The surface covered by the binder was a mostly helical face of the inactive histone-lysine N-methyltransferase SUVR2, from Pentapetalae, where nonpolar side chains lay among charged ones. The sequence may represent just one domain.

Target: MNKKETKTRVANAFRAMKAIGISEDKVKPVLKSLLILYDKNWALIEEENYRALADAIFERDELEAAEQSKKKIVNSQTTIRKKQPRQLKSLSGR

Starting antibody Fv: VH: QVQLVQSEAEVKKPGSSVKVSCKASGGTLNSYRISWVRQAPGQGLEWMGGISPYSGTTNYAQKFQGRVTITADKSTSTAYMELSSLRSEDTAVYYCARMKLGVYGGVSAGFDYWGQGTLVTVSS VL: DIQMTQSPSSLSASVGDRVTITCRASQSIDNLLNWYQQKPGKAPKLLIYAASRLQSGVPSRFSGSGSGTDFTLTISSLQPEDFATYYCQQAIGLKFTFGQGTKVEIK

Modelled complex:
């Protein structure tokens, strides 16, 4: 695939994601990762109106949210050193 | 709850072909890639090939190129693996497994759901 | 094709032991490495994906590390249900290669 065709496919992916409220900054790193995983098979990225790309971005958001929740839980447990039945480690639903 | 349900065990003669089916229930094959992995008795796992049912895009392990054909029927949510020119060393349990497309972070989605396996016995 | 070599081929361990299994790729696979557990007569079960990410429903005693060519699966405190065979798998380019497996047996 030539450089001009690749630029067009990237622009189309950005446009499709922008249409559903996803900024270019979130798309770039995920798109690069999918191209490596799929051996630059753009058909897998483009099928179902870029569903694989959208799903991958949402999964990145879920993983980042889960890591933030783990940091909050660890920090809370560090503040509360003793095991006390009434000092509950609050875990938000995921 | 996604389940992958495979066709029943088969006994085949050398030189013949076998076609194993893998039906997704509780979901569709869209957004997933289906792979076939076999395991001979007492041996390890061996990836054979896979298909993206939505696009029909296939790829195969070099060892099986020319003998294996993987297809899918989107309307029935079923993938198929056909192995030709069977030999006794093709006796194995054949698994289908799915991988979610759209996994981020340079991550492999991994095969998160597996069929129950189909024993294919090749004997004279 | 990328070759995956596991070490050791088998090991014996006691409940409560720390178990470490390694996997080496013949060329860099970044973090595109998965780990599976398989018990006799059953399909494999995904434990770890992307080298270090724990699959949903897998106990936290399982962990993975590594990138490039050298990867490690660790079981921090072996439980009776962990006696099984473990496989690594590379996933670059949607061409998958499994390691030969590591059998973990009760001592």

HC and LC mark the antibody's heavy and light chains, each numbered sequentially; residues without a prefix belong to the target. Every structure here was modeled, and every binding outcome was a prediction rather than a measurement. Each candidate was built on, and compared with, the best design so far, which I'll call the template.

## Candidate 1: CDR-H2

The HC S55M + HC T57H variant was predicted to be a worse binder than the starting template. Both mutations enlarged small hydroxyl-bearing side chains. Neither design settled into a reliable pose, so contacts could not explain the difference.

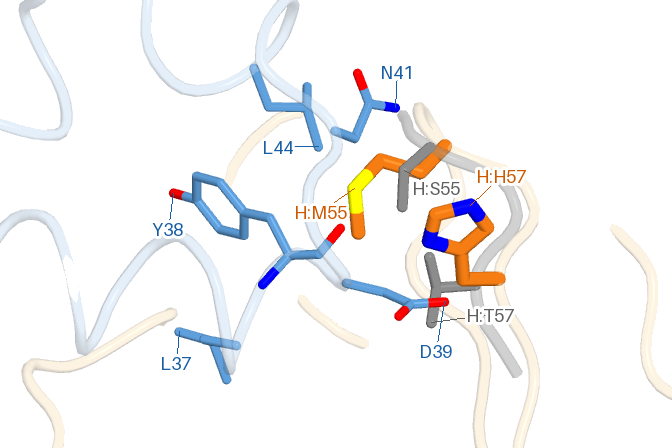
HC S55M + HC T57H near target L37, Y38, D39 and L44, with the old binder laid onto the new pose, old side chains gray, new ones orange and target residues blue. In every panel, a dashed line is a polar contact in that particular model; the discussion ignores those that don't recur across predictions.

## Candidate 2: CDR-H2 and CDR-H3

HC T57I + HC G102A was strongly favorable for predicted binding, and became the template. A defined pose now emerged. HC I57 rested against A43 and L44, a natural match for a nonpolar side chain, while HC A102 grazed E59. Alanine may also have steadied the loop, but either mutation could have driven the gain.

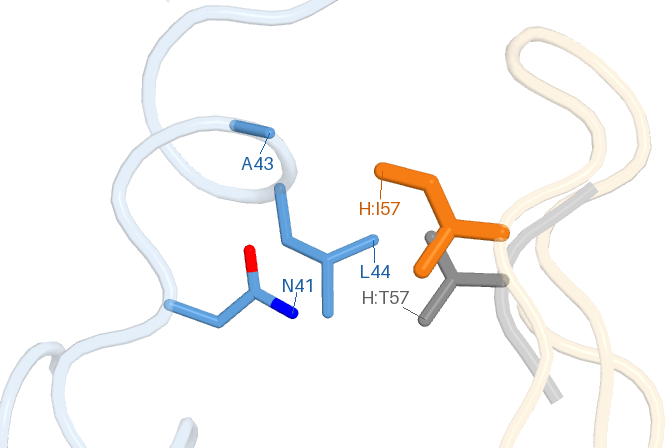
HC T57I beside target N41, A43 and L44.

## Candidate 3: CDR-L1 and CDR-L3

The LC L32E + LC G93W variant's predicted binding was judged far worse. In the template, LC L32 brushed I36, and LC G93 made a backbone-to-backbone hydrogen bond with L37. Afterward there was no dependable pose. A charge beside I36, or a large ring at that close backbone approach, may have been hard to accommodate.

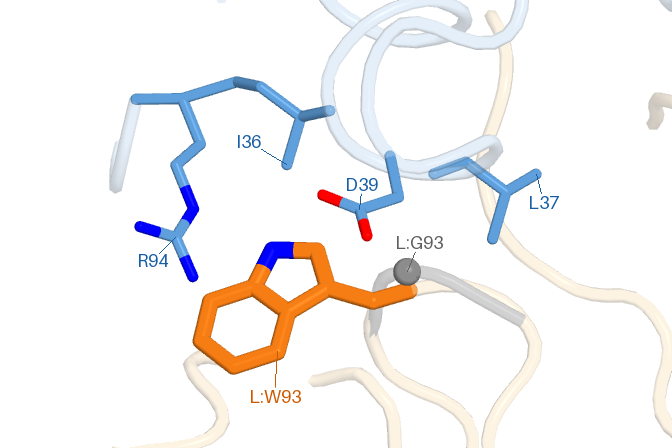
LC G93W with target I36, L37 and D39.

## Candidate 4: CDR-H3 and CDR-L3

With HC A109T + LC K95R, engagement with the target likely faded sharply, and the model could no longer place the antibody with confidence. HC A109 had sat against L37, where threonine would add both bulk and polarity. That made it the likelier suspect, since LC K95 had no consistent target contact, though neither mutation was tested alone.

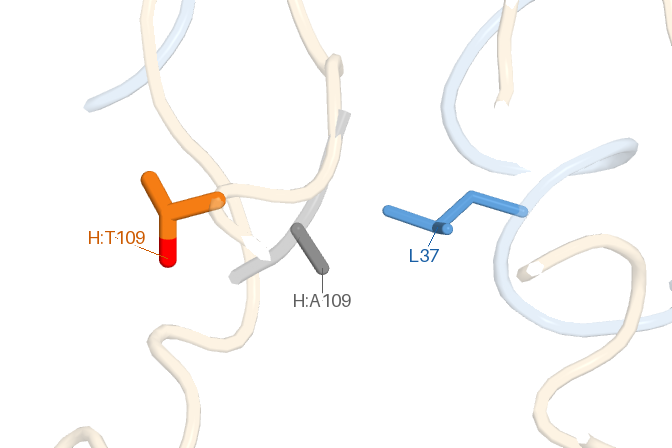
HC A109T next to target L37.

## Candidate 5: CDR-H2 and CDR-L3

The HC S52L + LC L94M variant was modeled as a much poorer binder than the template. HC S52 had hydrogen-bonded to E47, which a leucine side chain cannot do. LC L94 had lain against L37 and Y38 and bonded to the L37 backbone, and flexible methionine may have fitted less well. No trustworthy pose remained.

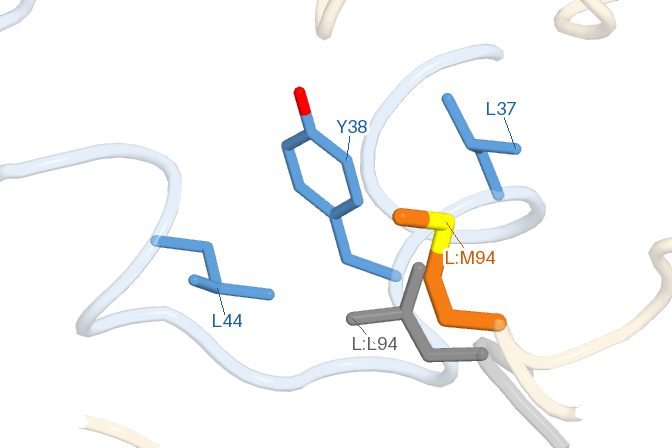
LC L94M with target L37, Y38 and L44.

## Candidate 6: CDR-L3

LC I92L + LC G93S was roughly neutral for predicted binding, and the template stayed. LC L92 kept the isoleucine's contact with I36, but LC S93 only skimmed I36 and L37, without the glycine's backbone bond. HC V107 lost its bond to S33 and HC V103 its packing on E59. A new contact between HC V107 and V30 perhaps compensated.

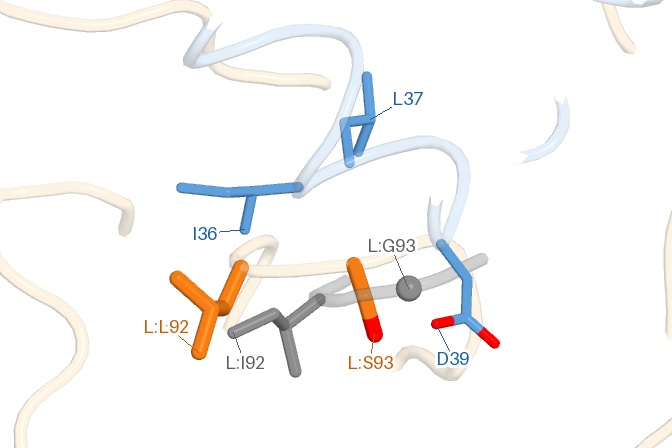
LC I92L + LC G93S beside target I36, L37 and D39.

## Candidate 7: CDR-H2 and CDR-L3

For HC S55N + LC G93S, computed binding came out worse. HC N55 preserved the serine's hydrogen bond to E47 and added packing there, yet the pose shifted. The bonds from LC position 93 to L37 and from HC V107 to S33 again disappeared. Because LC G93S had been tolerated in the previous candidate, I suspect the larger asparagine.

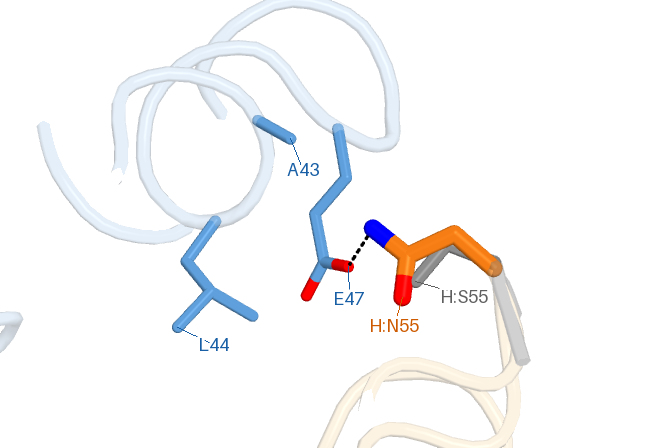
HC S55N near target A43, L44 and E47.

## Candidate 8: CDR-H2 and CDR-H3

The HC S55L + HC M99F variant's engagement likely weakened a great deal, with no reliable pose left. Leucine removed the hydroxyl that had bonded to E47, and a rigid ring replaced the pliable HC M99 against Y38. Methionine, asparagine and leucine at HC position 55 had all accompanied losses, suggesting a preference for small serine, although each came with another mutation.

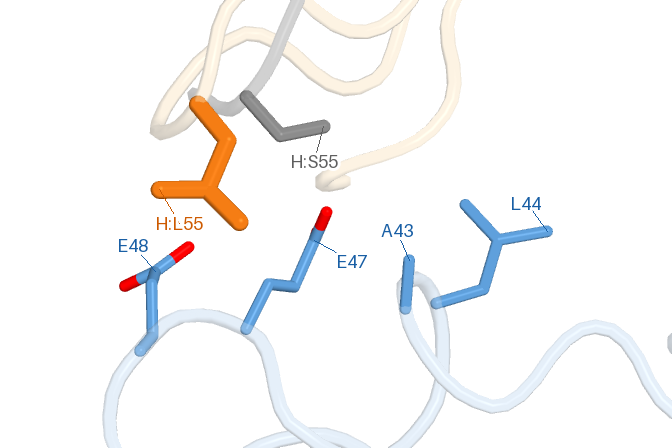
HC S55L with target L44, E47 and E48.

## Candidate 9: CDR-H3 and CDR-L3

HC V107A + LC A91G gave a far worse predicted binder than the template. HC V107 had packed against S33 and bonded to it through the backbone; alanine merely brushed L37, as did LC position 91 before and after. The pose moved, bringing a salt bridge from HC K100 to E59 but breaking hydrogen bonds from HC S31 to E48 and HC S52 to E47. The valine's bulk may have helped seat the antibody.

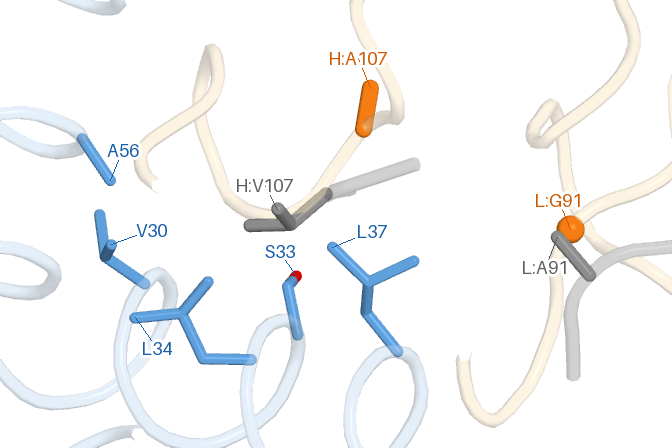
HC V107A + LC A91G with target V30, S33, L34, L37 and A56.

## Candidate 10: CDR-H2 and CDR-L3

HC Y54F + LC A91P was favorable for modeled binding, and both mutations entered the template. HC F54 lay against E47 and E48 just as tyrosine had, so the hydroxyl seemed dispensable. LC P91 turned a glancing touch on L37 into real packing. Proline's nonpolar ring suited that leucine and may have stiffened the loop, though the pair shared the credit.

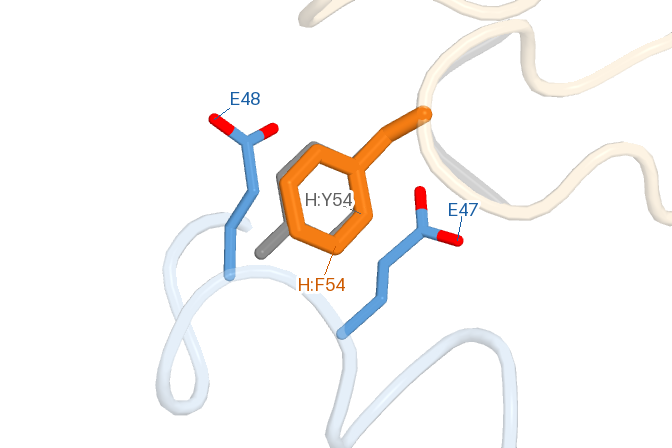
HC Y54F against target E47 and E48.

## Candidate 11: CDR-H1 and CDR-H3

The HC Y32L + HC V103F variant's predicted binding was judged better, making it the new template. HC Y32 had no stable contact, whereas leucine nestled against R51, A52 and D55. HC F103 gave up the valine's contacts with A56 and E59, kept R60, and reached P29 and V30.

Nearby, HC V107 gained V30 and L34, and the HC N30 backbone bonded to R51. Broader nonpolar coverage apparently outweighed the loss of the HC S31 hydrogen bonds to E48 and R51.

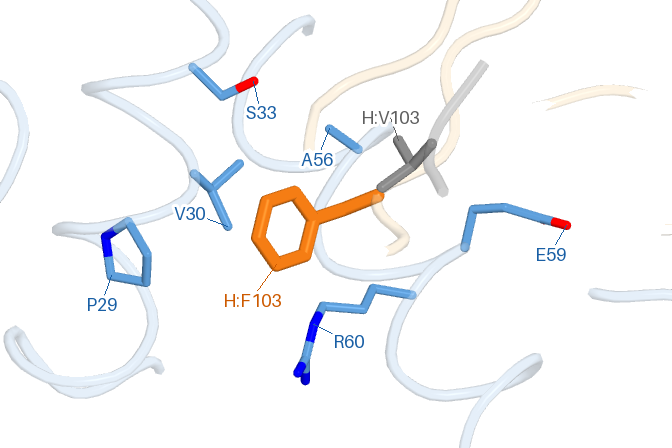
HC V103F among target P29, V30, A56, E59 and R60.

## Candidate 12: CDR-H3 and CDR-L3

With HC A102V + LC I92F, engagement likely remained about steady, so the template was kept. HC V102 barely reached E59, where alanine had packed, while LC F92 traded light contact with I36 and L37 for packing on D39. HC F103 picked up E59, but it and HC V107 lost V30. The gains and losses seemed to cancel.

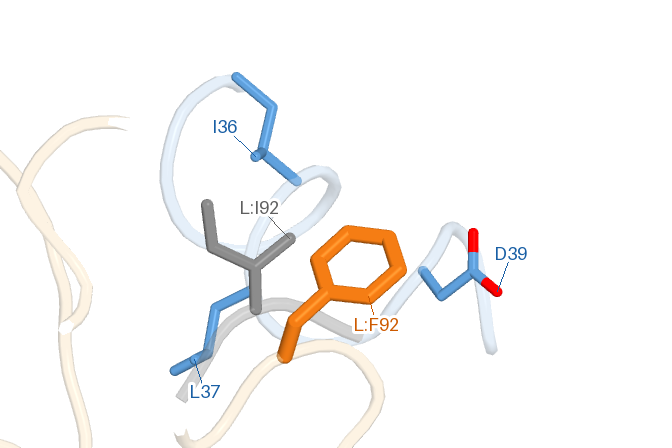
LC I92F with target I36, L37 and D39.

## Candidate 13: CDR-H3 and CDR-L2

The HC V107I + LC R53K variant was expected to bind less well than the template. HC V107 had fitted among V30, S33, L34, L37 and A56. Isoleucine retained only S33 and L34 and lost the backbone bond to S33, hinting that valine was the right size. LC K53 kept the arginine's charge but not its salt bridge to E67, perhaps for want of reach.

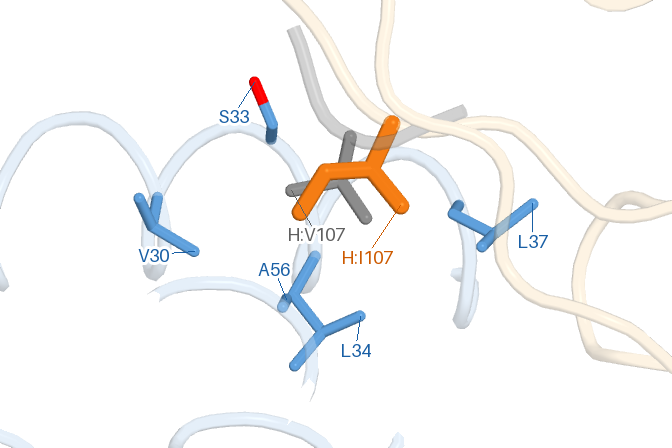
HC V107I among target V30, S33, L34, L37 and A56.

## Candidate 14: CDR-L3

LC I92L + LC L94W was unfavorable for predicted binding. Locally it looked attractive: LC L92 packed more fully on I36, and LC W94 added L44 while keeping Y38 and the backbone bond to L37. However, HC N30 lost its bond to R51, and HC L32 lost R51 and A52. The bulky tryptophan may have eased CDR-H1 away from the target.

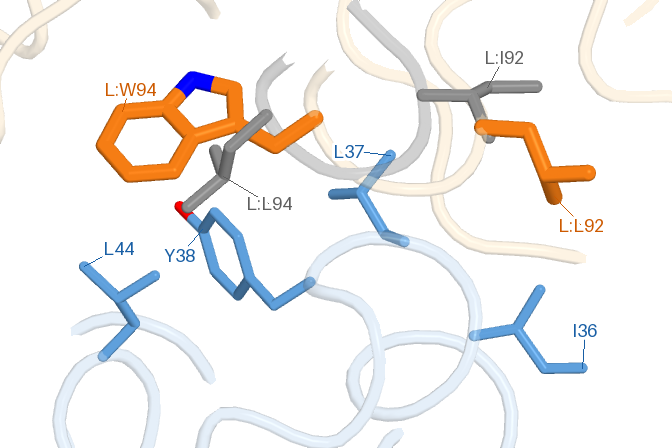
LC I92L + LC L94W beside target I36, L37, Y38 and L44.

## Candidate 15: CDR-H3 and CDR-L2

The HC F103Q + LC R53K variant's computed binding was rated far worse. Polar HC Q103 still met R60 but left P29 and V30, and LC K53 again missed E67. Other contacts rearranged, with HC M99 leaving Y38 and HC I57 moving from L44 to E47. The drop exceeded that of the other LC R53K candidate, suggesting that the phenylalanine mattered.

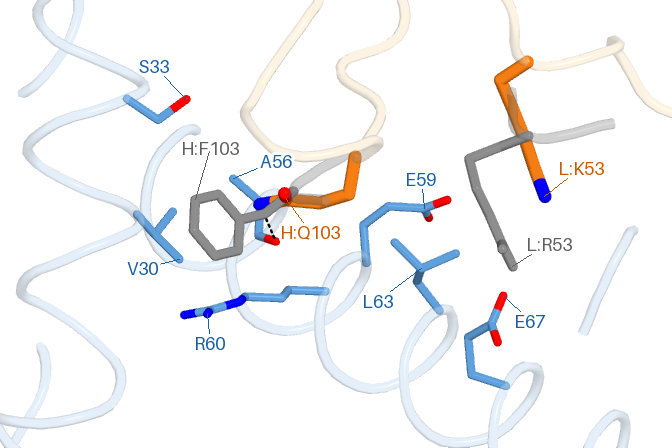
HC F103Q + LC R53K with target V30, E59, R60 and E67.

## The design and its interface

The best design was candidate 11, carrying HC Y32L + HC Y54F + HC T57I + HC G102A + HC V103F + LC A91P. It had a confidently modeled interface and was predicted to bind far better than the start.

Final design: VH: QVQLVQSEAEVKKPGSSVKVSCKASGGTLNSLRISWVRQAPGQGLEWMGGISPFSGITNYAQKFQGRVTITADKSTSTAYMELSSLRSEDTAVYYCARMKLAFYGGVSAGFDYWGQGTLVTVSS VL: DIQMTQSPSSLSASVGDRVTITCRASQSIDNLLNWYQQKPGKAPKLLIYAASRLQSGVPSRFSGSGSGTDFTLTISSLQPEDFATYYCQQPIGLKFTFGQGTKVEIK

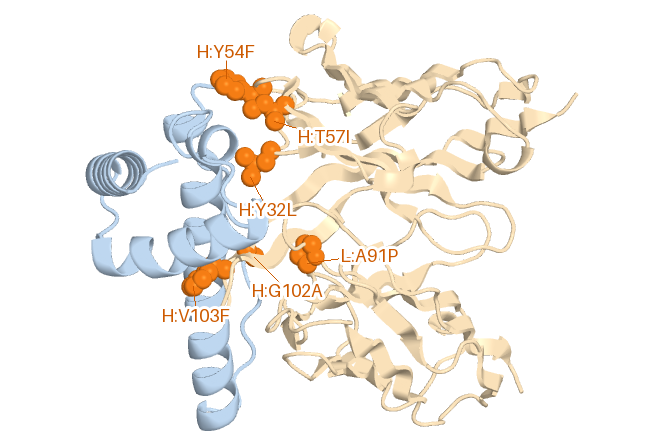
The whole final complex, with the target pale blue, the binder pale orange and side chains that differ from the start as orange spheres.

The predictions favored closely fitted nonpolar side chains across the helices: valine at HC 107 between V30, L34, L37 and A56, an aromatic ring at HC 103 over P29 and V30, and leucine at HC 32 against A52. Compact HC A109 and LC P91 met L37, HC M99, HC L101 and LC L94 covered Y38, and HC I57 covered L44.

The favored polar contacts came from small serines at HC 52 and HC 55 bonding to E47, beside the HC F54 ring, and from LC R53 pairing with E67. Backbone bonds joined CDR-L3 to L37, HC V107 to S33 and HC N30 to R51.

Although the mutations always came in pairs, the predictions argued against enlarging those serines, resizing HC V107, making HC 103 polar, swapping LC R53 for lysine, or crowding L37 and Y38 with bulkier side chains.